# Mutations in a minibinder against a GrpB family protein

A phenylalanine on a helix of the target, a GrpB family protein from Bacteroidota, offered its aromatic ring beside a patch of isoleucine and alanine bordered by acidic residues. A 68-residue helical minibinder was modelled against this site. Every structure and binding outcome here came from computation rather than experiment.

Target sequence: MLIQPYKKSWKDDFTSISSILKEALVGFKISIEHIGSTSIPDLAAKPIIDIDIAYYLPDDFEKIKSGLEKIGYHHNGNQGIPDREVFKRNSTTNKYKVLDSISHHLYVCPAHSEELQKHILFRDHLLKNEAARIQYQIMKFEIAEEANQDRKKYAQLKEVKTRAFINTSIKNEK

Starting binder: NDDDDDDEIEESDFESPEEKEYLEYIAKAFLEMIKNGEFEEIILLLSFMSKKLRKKVFKMMKRILKEQ

A model of the two together, with the target as the first chain:
């Protein structure tokens, strides 16, 4: 099944990746956020660690990009979403085994990014609200079944079917 | 120890209008899963719920069934 029961190891996975990112980007004003469902205890999820790096000084992006490239990422553009830059692993076998063994998505955003703020507010709402967590988990199971466990179809259906729930959750967090 | 007195859900059982909406969604989904024999999903969902939440969902399920 696409959606797996929550694993406590996901917190350790984030910490392991985050430690490497912090070392590589030492000296920049950044924050590194564990977002998405793997950041929420007792929430079933795809086993992929979602990570947002926020930067605060506009001129720091190119330096952060260079720092990430030194540890084996490449910049894959914003893919049509303003203020969200995608970084992906190069297929290298010998540099950072942790980064290559743990499935993760890495995004770099300016701190004012609306997309970043939505990710944080939604995460925080689900961390605080047990009933909302359970409803979201049910929604994801229903979507995965409708997608016949196809990863791409699941992502497409999820984007549409959870939009109102996410928007309401963000409002209630404020 | 008469459990029959705890079968009715009241507005005072909710901490917010938002919680009521979540509980209604969860309760309807559980009733549909039961109807379809989807017990593994119910067991997994129950394992993530506090005892307090389980009681609220159960009361909401009973209310929904009475309204049918």
């Amino acid at each position: 099944m696409l959606i797996q029961p929550y694993k406590k190891s996901w917190k350790d996975d984030f910490t392991s990746i985050s430690s490497i990112l912090k070392e590589a980007l030492v000296g920049f004003k950044i924050s590194i956020e564990h977002i998405g469902s793997t950041s929420i205890p007792d929430l079933a999820a795809k086993p992929i660690i979602d990570i947002d790096i926020a930067y605060y000084l506009p001129d720091d992006f190119e330096k952060i990009k260079s720092g990430l490239e030194k540890i084996g990422y490449h910049h894959n553009g914003n893919q049509g979403i303003p203020d969200r830059e995608v970084f992906k692993r190069n297929s290298t076998t010998n540099k950072y085994k942790v980064l290559d063994s743990i499935s993760h998505h890495l995004y770099v955003c300016p701190a004012h990014s609306e997309e970043l703020q939505k990710h944080i507010l939604f995460r925080d709402h689900l961390l605080k609200n047990e009933a909302a967590r359970i409803q979201y988990q049910i929604m994801k199971f229903e979507i995965a079944e409708e997608a016949n466990q196809d990863r791409k179809k699941y992502a497409q259906l999820k984007e549409v079917k959870t939009r109102a729930f996410i928007n309401t959750s963000i409002k209630n967090e404020k | 120890n008469d459990d029959d007195d705890d079968d009715e859900i009241e507005e005072s059982d909710f901490e917010s209008p938002e919680e009521k909406e979540y509980l209604e969604y969860i309760a309807k989904a559980f009733l549909e899963m039961i109807k379809n024999g989807e017990f593994e999903e119910i067991i997994l969902l129950l394992s993530f719920m506090s005892k307090k939440l389980r009681k609220k969902v159960f009361k909401m399920m009973k209310r929904i069934l009475k309204e049918q």

Each mutant was made from, and compared with, the best binder so far, called the parent. All mutations were in the binder.

## Glu18 to Leu, Tyr22 to Met, Ser50 to Asn

Glu18 lay against target Asn172, and Ser50 hydrogen-bonded to target Glu130. Tyr22 hydrogen-bonded to the target's His125 and touched its Asn129, Ala131, Ala132 and Phe165. The mutant's predicted hold was looser than the parent's. It could not be placed reliably, possibly because polar contacts were disrupted.

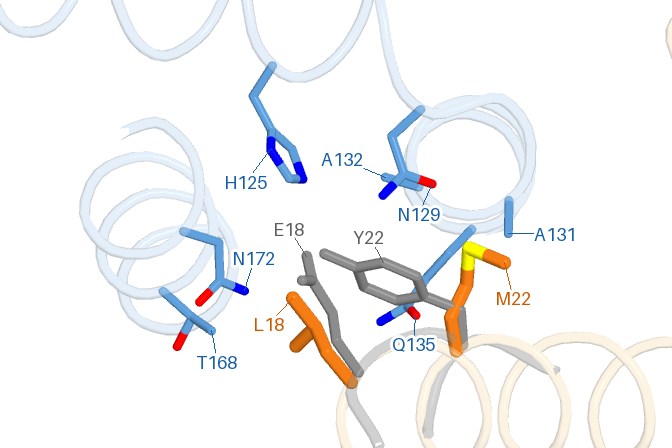
Tyr22 to Met and Glu18 to Leu on the parent's pose near target His125 and Asn172, with old side chains gray, new ones orange and target residues blue. These views use one predicted model apiece and draw its polar contacts as dashes; a bond that most other predictions lack is treated as absent in the text.

## Tyr22 to Asn, Glu32 to Arg

Tyr22 reached target His125, whereas Glu32 had no steady partner. Replacing both left predicted affinity about the same, and the parent was kept. The binder adopted a different pose, with Asn22 hydrogen-bonded to the target's Ile3 backbone and touching its Pro5 and Phe141. Arg32 formed a salt bridge with target Glu130. These contacts may have offset those lost.

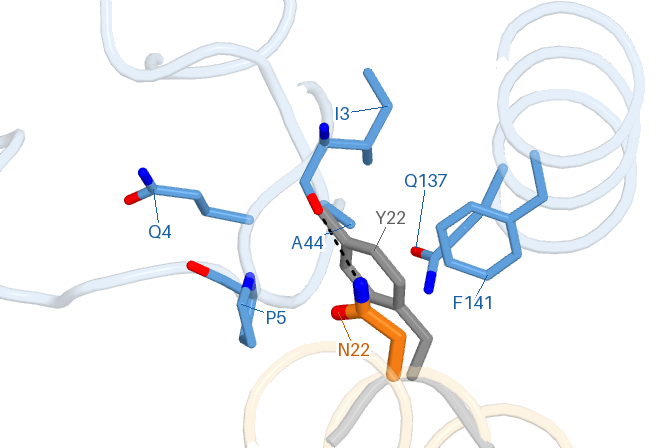
Tyr22 to Asn near target Ile3, Pro5 and Phe141, with the parent laid onto the new pose.

## Leu44 to His, Phe48 to Met

On the binder's second helix, Leu44 met target Phe141, and Phe48 met target Asp42 and Gln137. With both replaced, the binder was expected to bind worse. No dependable pose emerged, so contacts could not explain the loss.

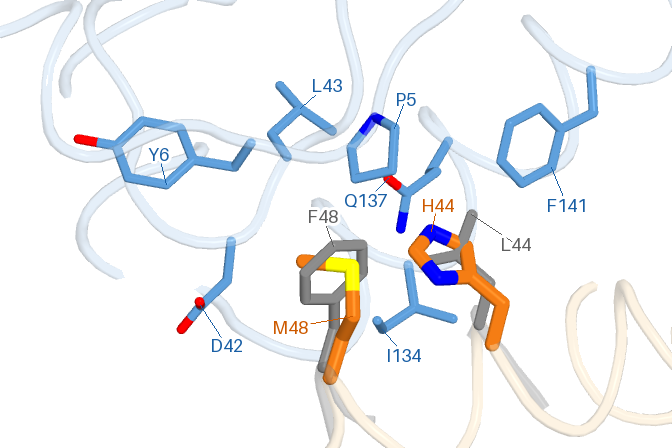
Phe48 to Met and Leu44 to His on the parent's pose, near target Asp42 and Phe141.

## Ile26 to Arg, Ser50 to Ala

Ile26, on the first helix, nestled among target Ala131, Ile134, Gln135 and Ile138, while loop residue Ser50 bonded to target Glu130. The predicted change in binding was a large decrease. The pose was uncertain, but placing a charge in a mostly nonpolar patch and removing a bonding hydroxyl were both plausible costs.

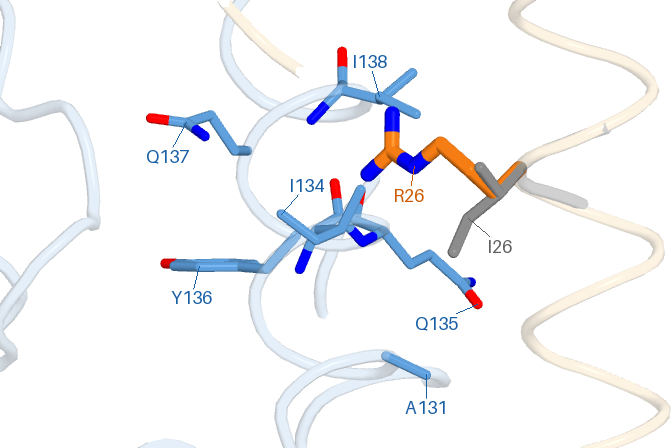
Ile26 to Arg on the parent's pose, near target Ile134 and Ile138.

## Ile26 to His, Phe48 to Tyr

Ile26 occupied the patch around target Ile134, and Phe48 rested on target Asp42 and Gln137. Computed affinity turned out lower. No convincing pose was found. Histidine's flat, polar ring may have suited the patch poorly, although the tyrosine could also have contributed.

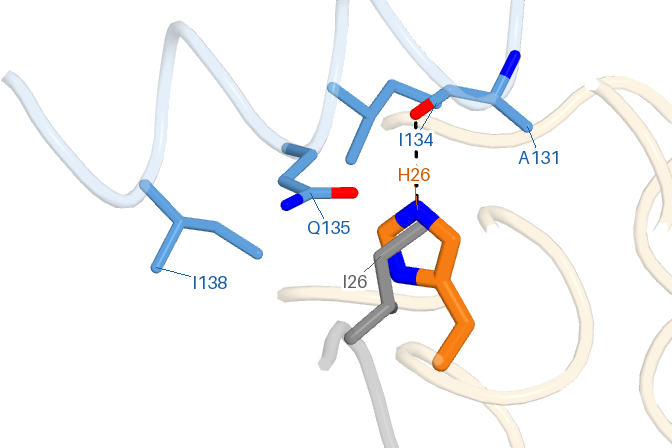
Ile26 to His among target Ala131, Ile134, Gln135 and Ile138.

## Tyr22 to Asn, Glu32 to Arg, Lys55 to Arg

Tyr22 bonded to target His125, while neither Glu32 nor Lys55 made a lasting contact. The modelled hold was neither appreciably firmer nor looser, so the parent stayed. The alternative pose returned, with Asn22 at the backbone of target Ile3 and Arg32 paired with target Glu130. Arg55 found no partner, which probably explained why adding it mattered little.

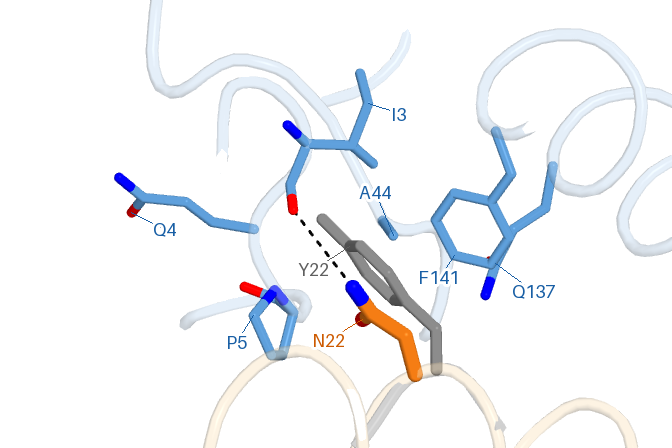
Tyr22 to Asn near target Ile3 and Phe141, with the parent superposed on the new pose.

## Leu45 to Phe, Ser50 to Tyr

Leu45 sat against target Gln137, Ile138 and Phe141, and Ser50 bonded to target Glu130. The mutant was predicted to bind far worse. Its placement was unresolved; the aromatic rings may have been too bulky for these positions.

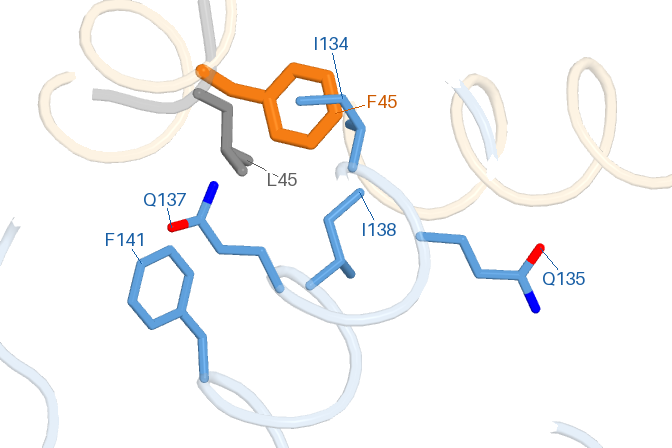
Leu45 to Phe on the parent's pose, near target Gln137, Ile138 and Phe141.

## Ile26 to Leu, Leu44 to Ile, Met49 to Gln

Ile26 and Met49 both touched target Ile134, while Leu44 touched target Phe141. The mutations sharply decreased predicted affinity, and no reliable pose remained. Leucine and isoleucine branch differently, so altered shape, glutamine's polarity or both might have disturbed the packing.

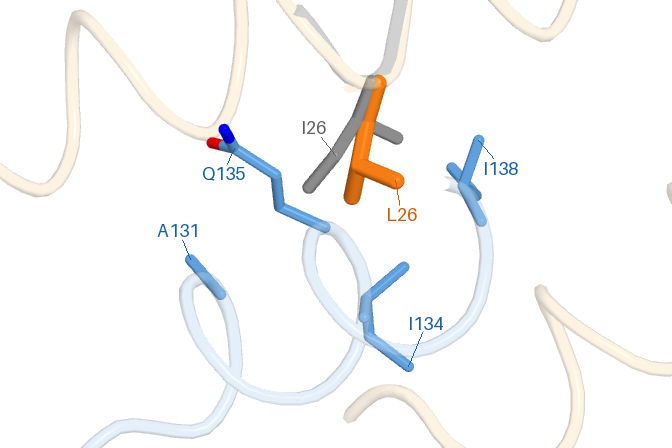
Ile26 to Leu on the parent's pose, near target Ile134 and Ile138.

## Glu18 to Gln, Leu45 to Phe, Phe48 to Asn

Glu18 contacted target Asn172, while Leu45 and Phe48 shared target Gln137. The computed effect on binding was a decrease. Without a trustworthy pose, crowding at binder position 45 and lost nonpolar surface at 48 remained only possibilities.

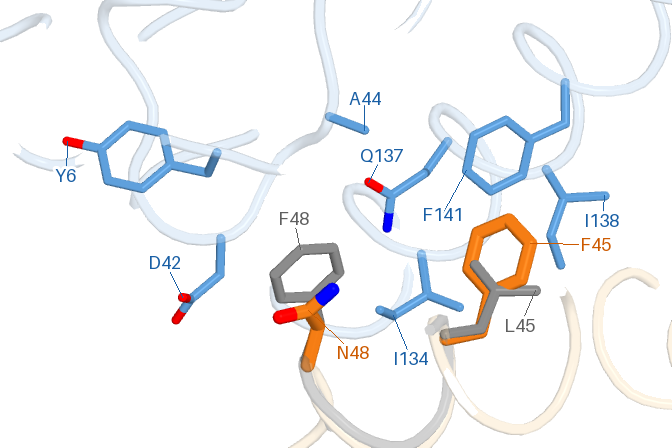
Phe48 to Asn and Leu45 to Phe on the parent's pose, near target Asp42, Gln137 and Phe141.

## Phe30 to Tyr, Leu45 to His

Phe30 only grazed target Ile138, whereas Leu45 pressed against target Gln137, Ile138 and Phe141. The predicted hold was far looser, and the binder had no well-defined position. As with phenylalanine, a ring may have been a poor substitute for Leu45, although neither replacement was tested alone.

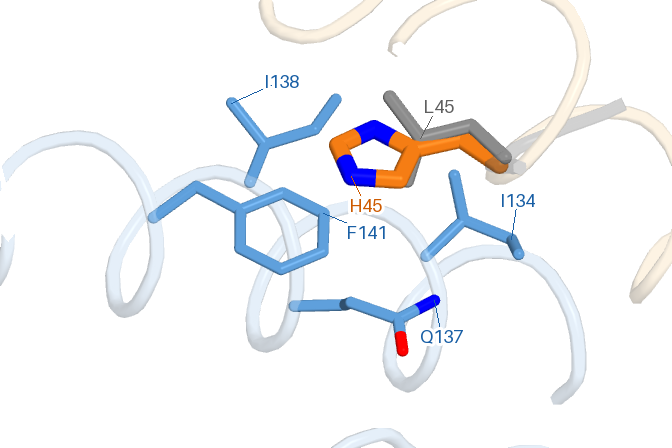
Leu45 to His on the parent's pose, near target Ile138 and Phe141.

## Tyr22 to Asn, Tyr25 to Phe

Tyr22 bonded to target His125. Tyr25 lay across the target's Gln135, Ile138 and Met139 and hydrogen-bonded to its Glu142. Together the mutations greatly increased predicted affinity, and this mutant became the parent.

Asn22 touched target Ala131 and Ala132, hydrogen-bonding to the latter's backbone and to target Gln135. Phe25 kept the ring's packing but gave up the bond to target Glu142. A short amide beside a nonpolar ring may have fitted this helix more closely. Neither mutation could take sole credit, since Asn22 had brought no gain alongside Arg32 and Phe25 was never tried alone.

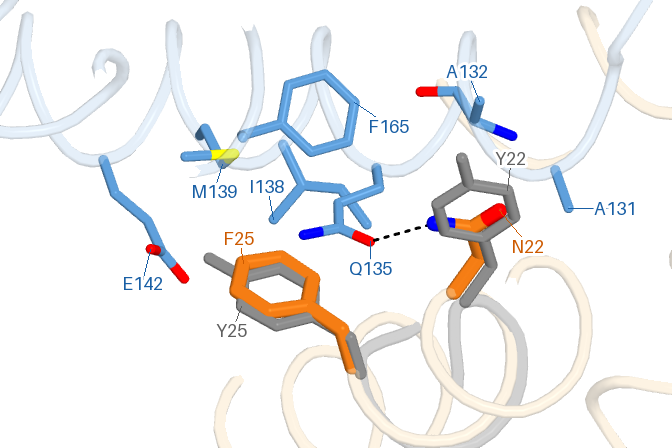
Tyr22 to Asn and Tyr25 to Phe near target Ala132, Gln135, Ile138 and Met139.

## Ile26 to Phe, Ser50 to Lys

In the new parent, Ile26 still met target Ile134 and Ile138, and Ser50 still bonded to target Glu130. The mutant was expected to bind far worse. No credible pose emerged, despite lysine's potential to pair with glutamate. The ring may have overfilled the patch, or the long lysine may have failed to reproduce serine's close bonding.

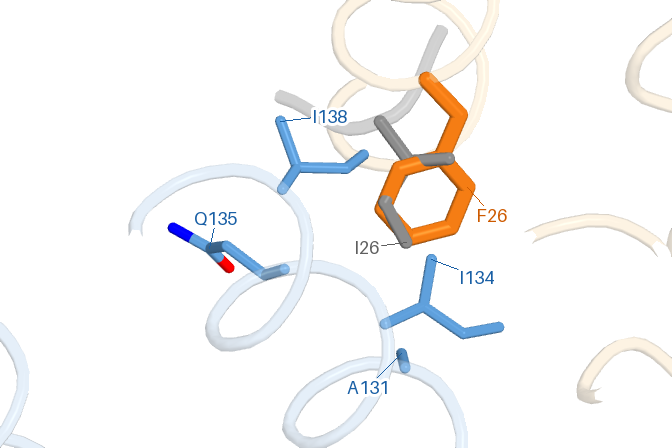
Ile26 to Phe among target Ala131, Ile134, Gln135 and Ile138.

## Asn22 to Met, Glu38 to His, Leu44 to Phe

Asn22 bonded to target Ala132 and Gln135, Glu38 lay near the like-charged target Glu145, and Leu44 touched target Phe141. The predicted change in binding was a steep decrease. The mutant could not be positioned with confidence. Methionine lacks asparagine's hydrogen-bonding amide, one possible cause that could not be separated from the other mutations.

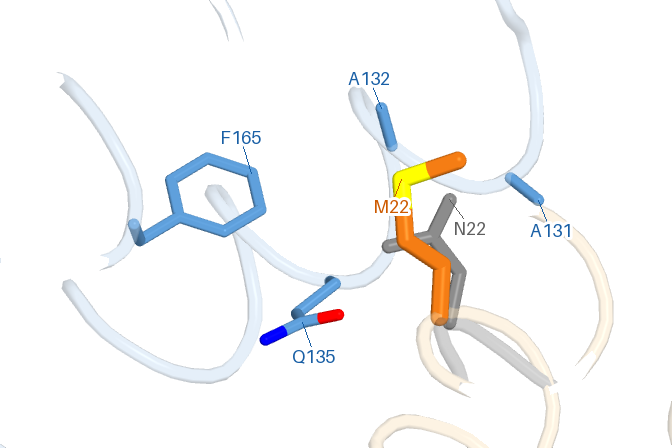
Asn22 to Met on the parent's pose, near target Ala132 and Gln135.

## Phe25 to His, Leu53 to Val

Phe25 covered target Gln135, Ile138 and Met139, while Leu53, on the third helix, met target Glu130, Ala131 and Ile134. Modelled affinity turned out much lower. His25 retained only target Gln135, and Val53 only target Glu130. Asn22 gained packing against target Gln135 but lost its bond to the target backbone, and Leu44 parted from target Phe141. The smaller side chains probably left the nonpolar surface poorly covered.

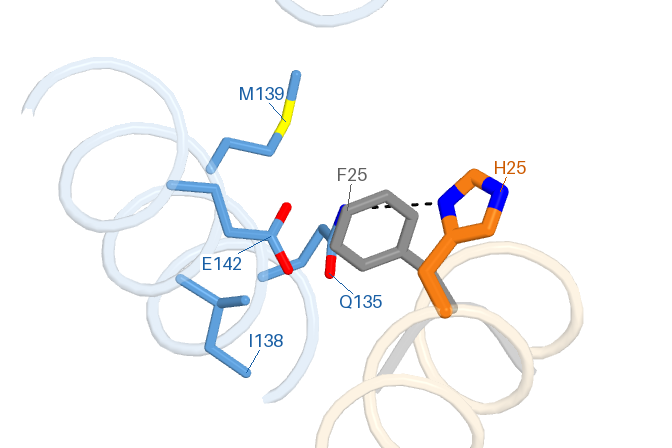
Phe25 to His near target Gln135, Ile138 and Met139.

## Ile42 to Leu, Leu44 to Tyr, Phe48 to Lys

The binder's Ile42 had no steady target contact, Leu44 touched target Phe141, and Phe48 touched target Gln137. The mutant was predicted to bind better and became the parent.

Leu42 still had no partner, Tyr44 rested against target Phe141, and Lys48 formed a salt bridge with target Asp42. The charge pair was a plausible source of the gain, although the three mutations were not separated.

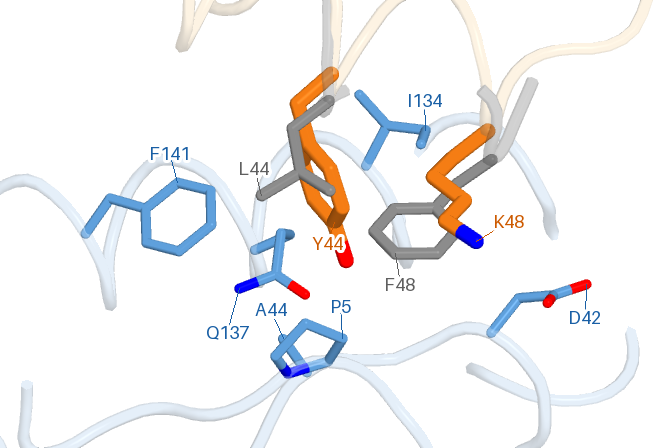
Phe48 to Lys and Leu44 to Tyr near target Asp42, Gln137 and Phe141.

## Glu32 to Arg, Glu38 to Lys

Glu32 lacked a stable partner, and Glu38 sat in a loop near target Glu145. After both charges were reversed, the predicted hold was about as firm as before, and the parent was retained. Arg32 formed a salt bridge with target Glu142, and Lys38 with target Glu145. Competition from water may have limited their value, as is common for charge pairs at an interface's edge.

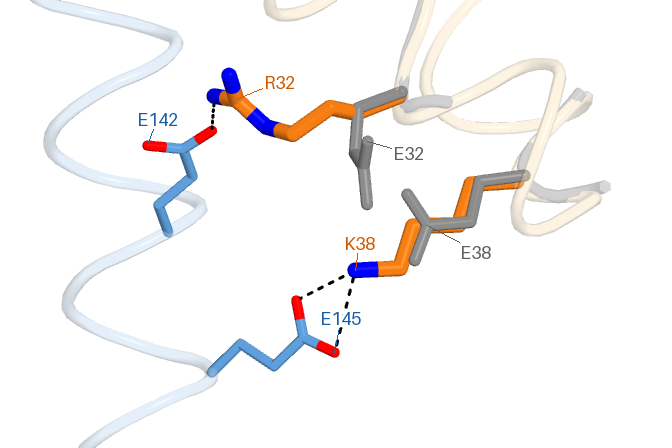
Glu38 to Lys and Glu32 to Arg near target Glu142 and Glu145.

## Glu41 to Ile, Ile43 to Arg

Glu41 leaned on target Phe141, while Ile43 made no persistent contact. The mutations left computed affinity essentially unaltered and were not carried forward. Ile41 also touched target Phe141 and Arg43 found no partner, suggesting that the interface had changed little.

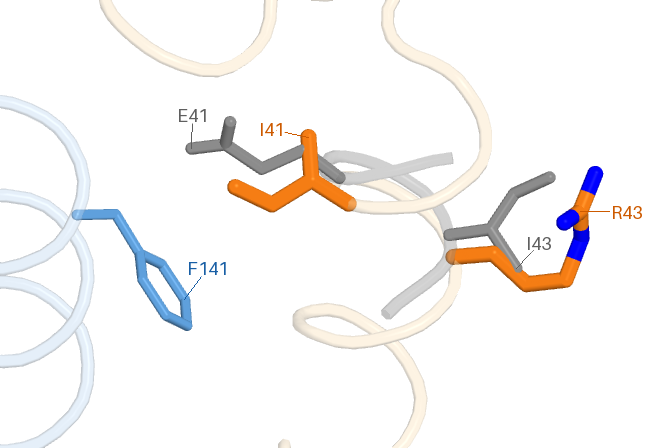
Glu41 to Ile and Ile43 to Arg, with target Phe141.

## Glu18 to Asp, Asn22 to Ile, Lys48 to Met

In this parent, Glu18 hydrogen-bonded to target His125 and Asn172, Asn22 bonded to target Gln135, and Lys48 paired with target Asp42. The mutant was expected to bind far worse and was set aside.

The pose shifted, leaving the shorter Asp18 scarcely in reach of target Asn172. Ile22 touched target Ala131 and Gln135, Met48 touched target Asp42 and Ile134, and Phe30 settled against target Ile138. This packing apparently could not make up for the lost hydrogen bonds and salt bridge.

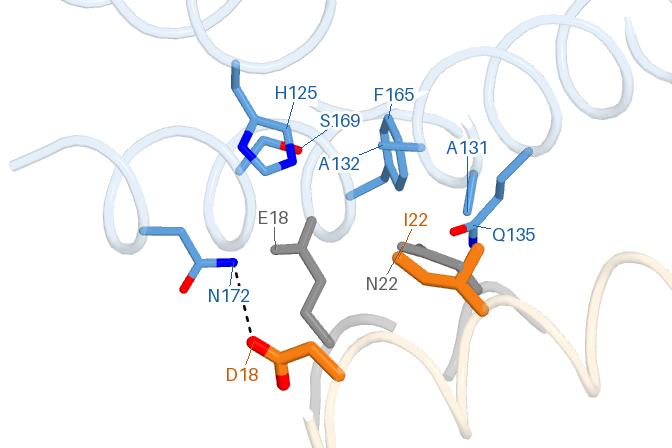
Asn22 to Ile and Glu18 to Asp near target His125, Gln135 and Asn172.

## The final design and the target's preferences

The best design carried Tyr22 to Asn, Tyr25 to Phe, Ile42 to Leu, Leu44 to Tyr and Phe48 to Lys. It was predicted to bind far better than the starting binder, with a confidently modelled interface.

Final binder: NDDDDDDEIEESDFESPEEKENLEFIAKAFLEMIKNGEFEELIYLLSKMSKKLRKKVFKMMKRILKEQ

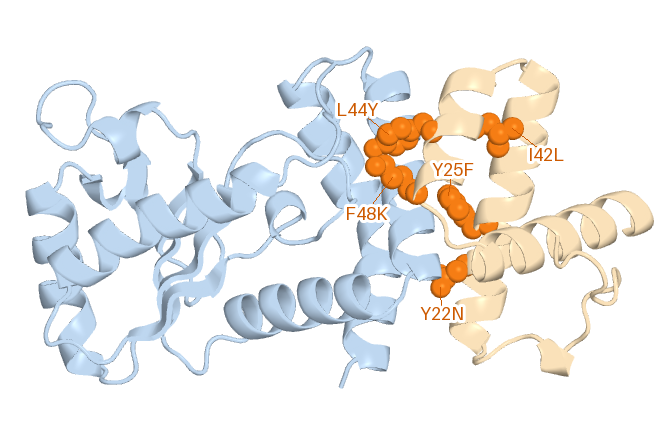
The final complex, with the target pale blue, the binder pale orange and side chains that differ from the start as orange spheres.

The predictions favored a nonpolar center, with the binder's Phe25, Ile26, Leu45, Met49 and Leu53 covering the target helix around Ile134, Ile138 and Phe141. Binder position 25 appeared to suit a nonpolar ring, and positions 26 and 45 their original branched aliphatic side chains. Every mutant altered at 26 or 45 fared worse, though each carried other mutations too.

Around that center, the predictions favored polar binder residues of suitable reach: Glu18 for target His125 and Asn172, Asn22 for target Gln135, Ser50 for target Glu130, and Lys48 for target Asp42. Target Phe141 accommodated the binder's Tyr44 and either Glu41 or Ile41.

The predictions argued against rings or charge at binder position 26, rings at 45, shrinking 25 and 53 together, replacing Ser50, and trading the polar contacts for nonpolar ones. Extra salt bridges to target Glu142 and Glu145 brought no clear predicted benefit.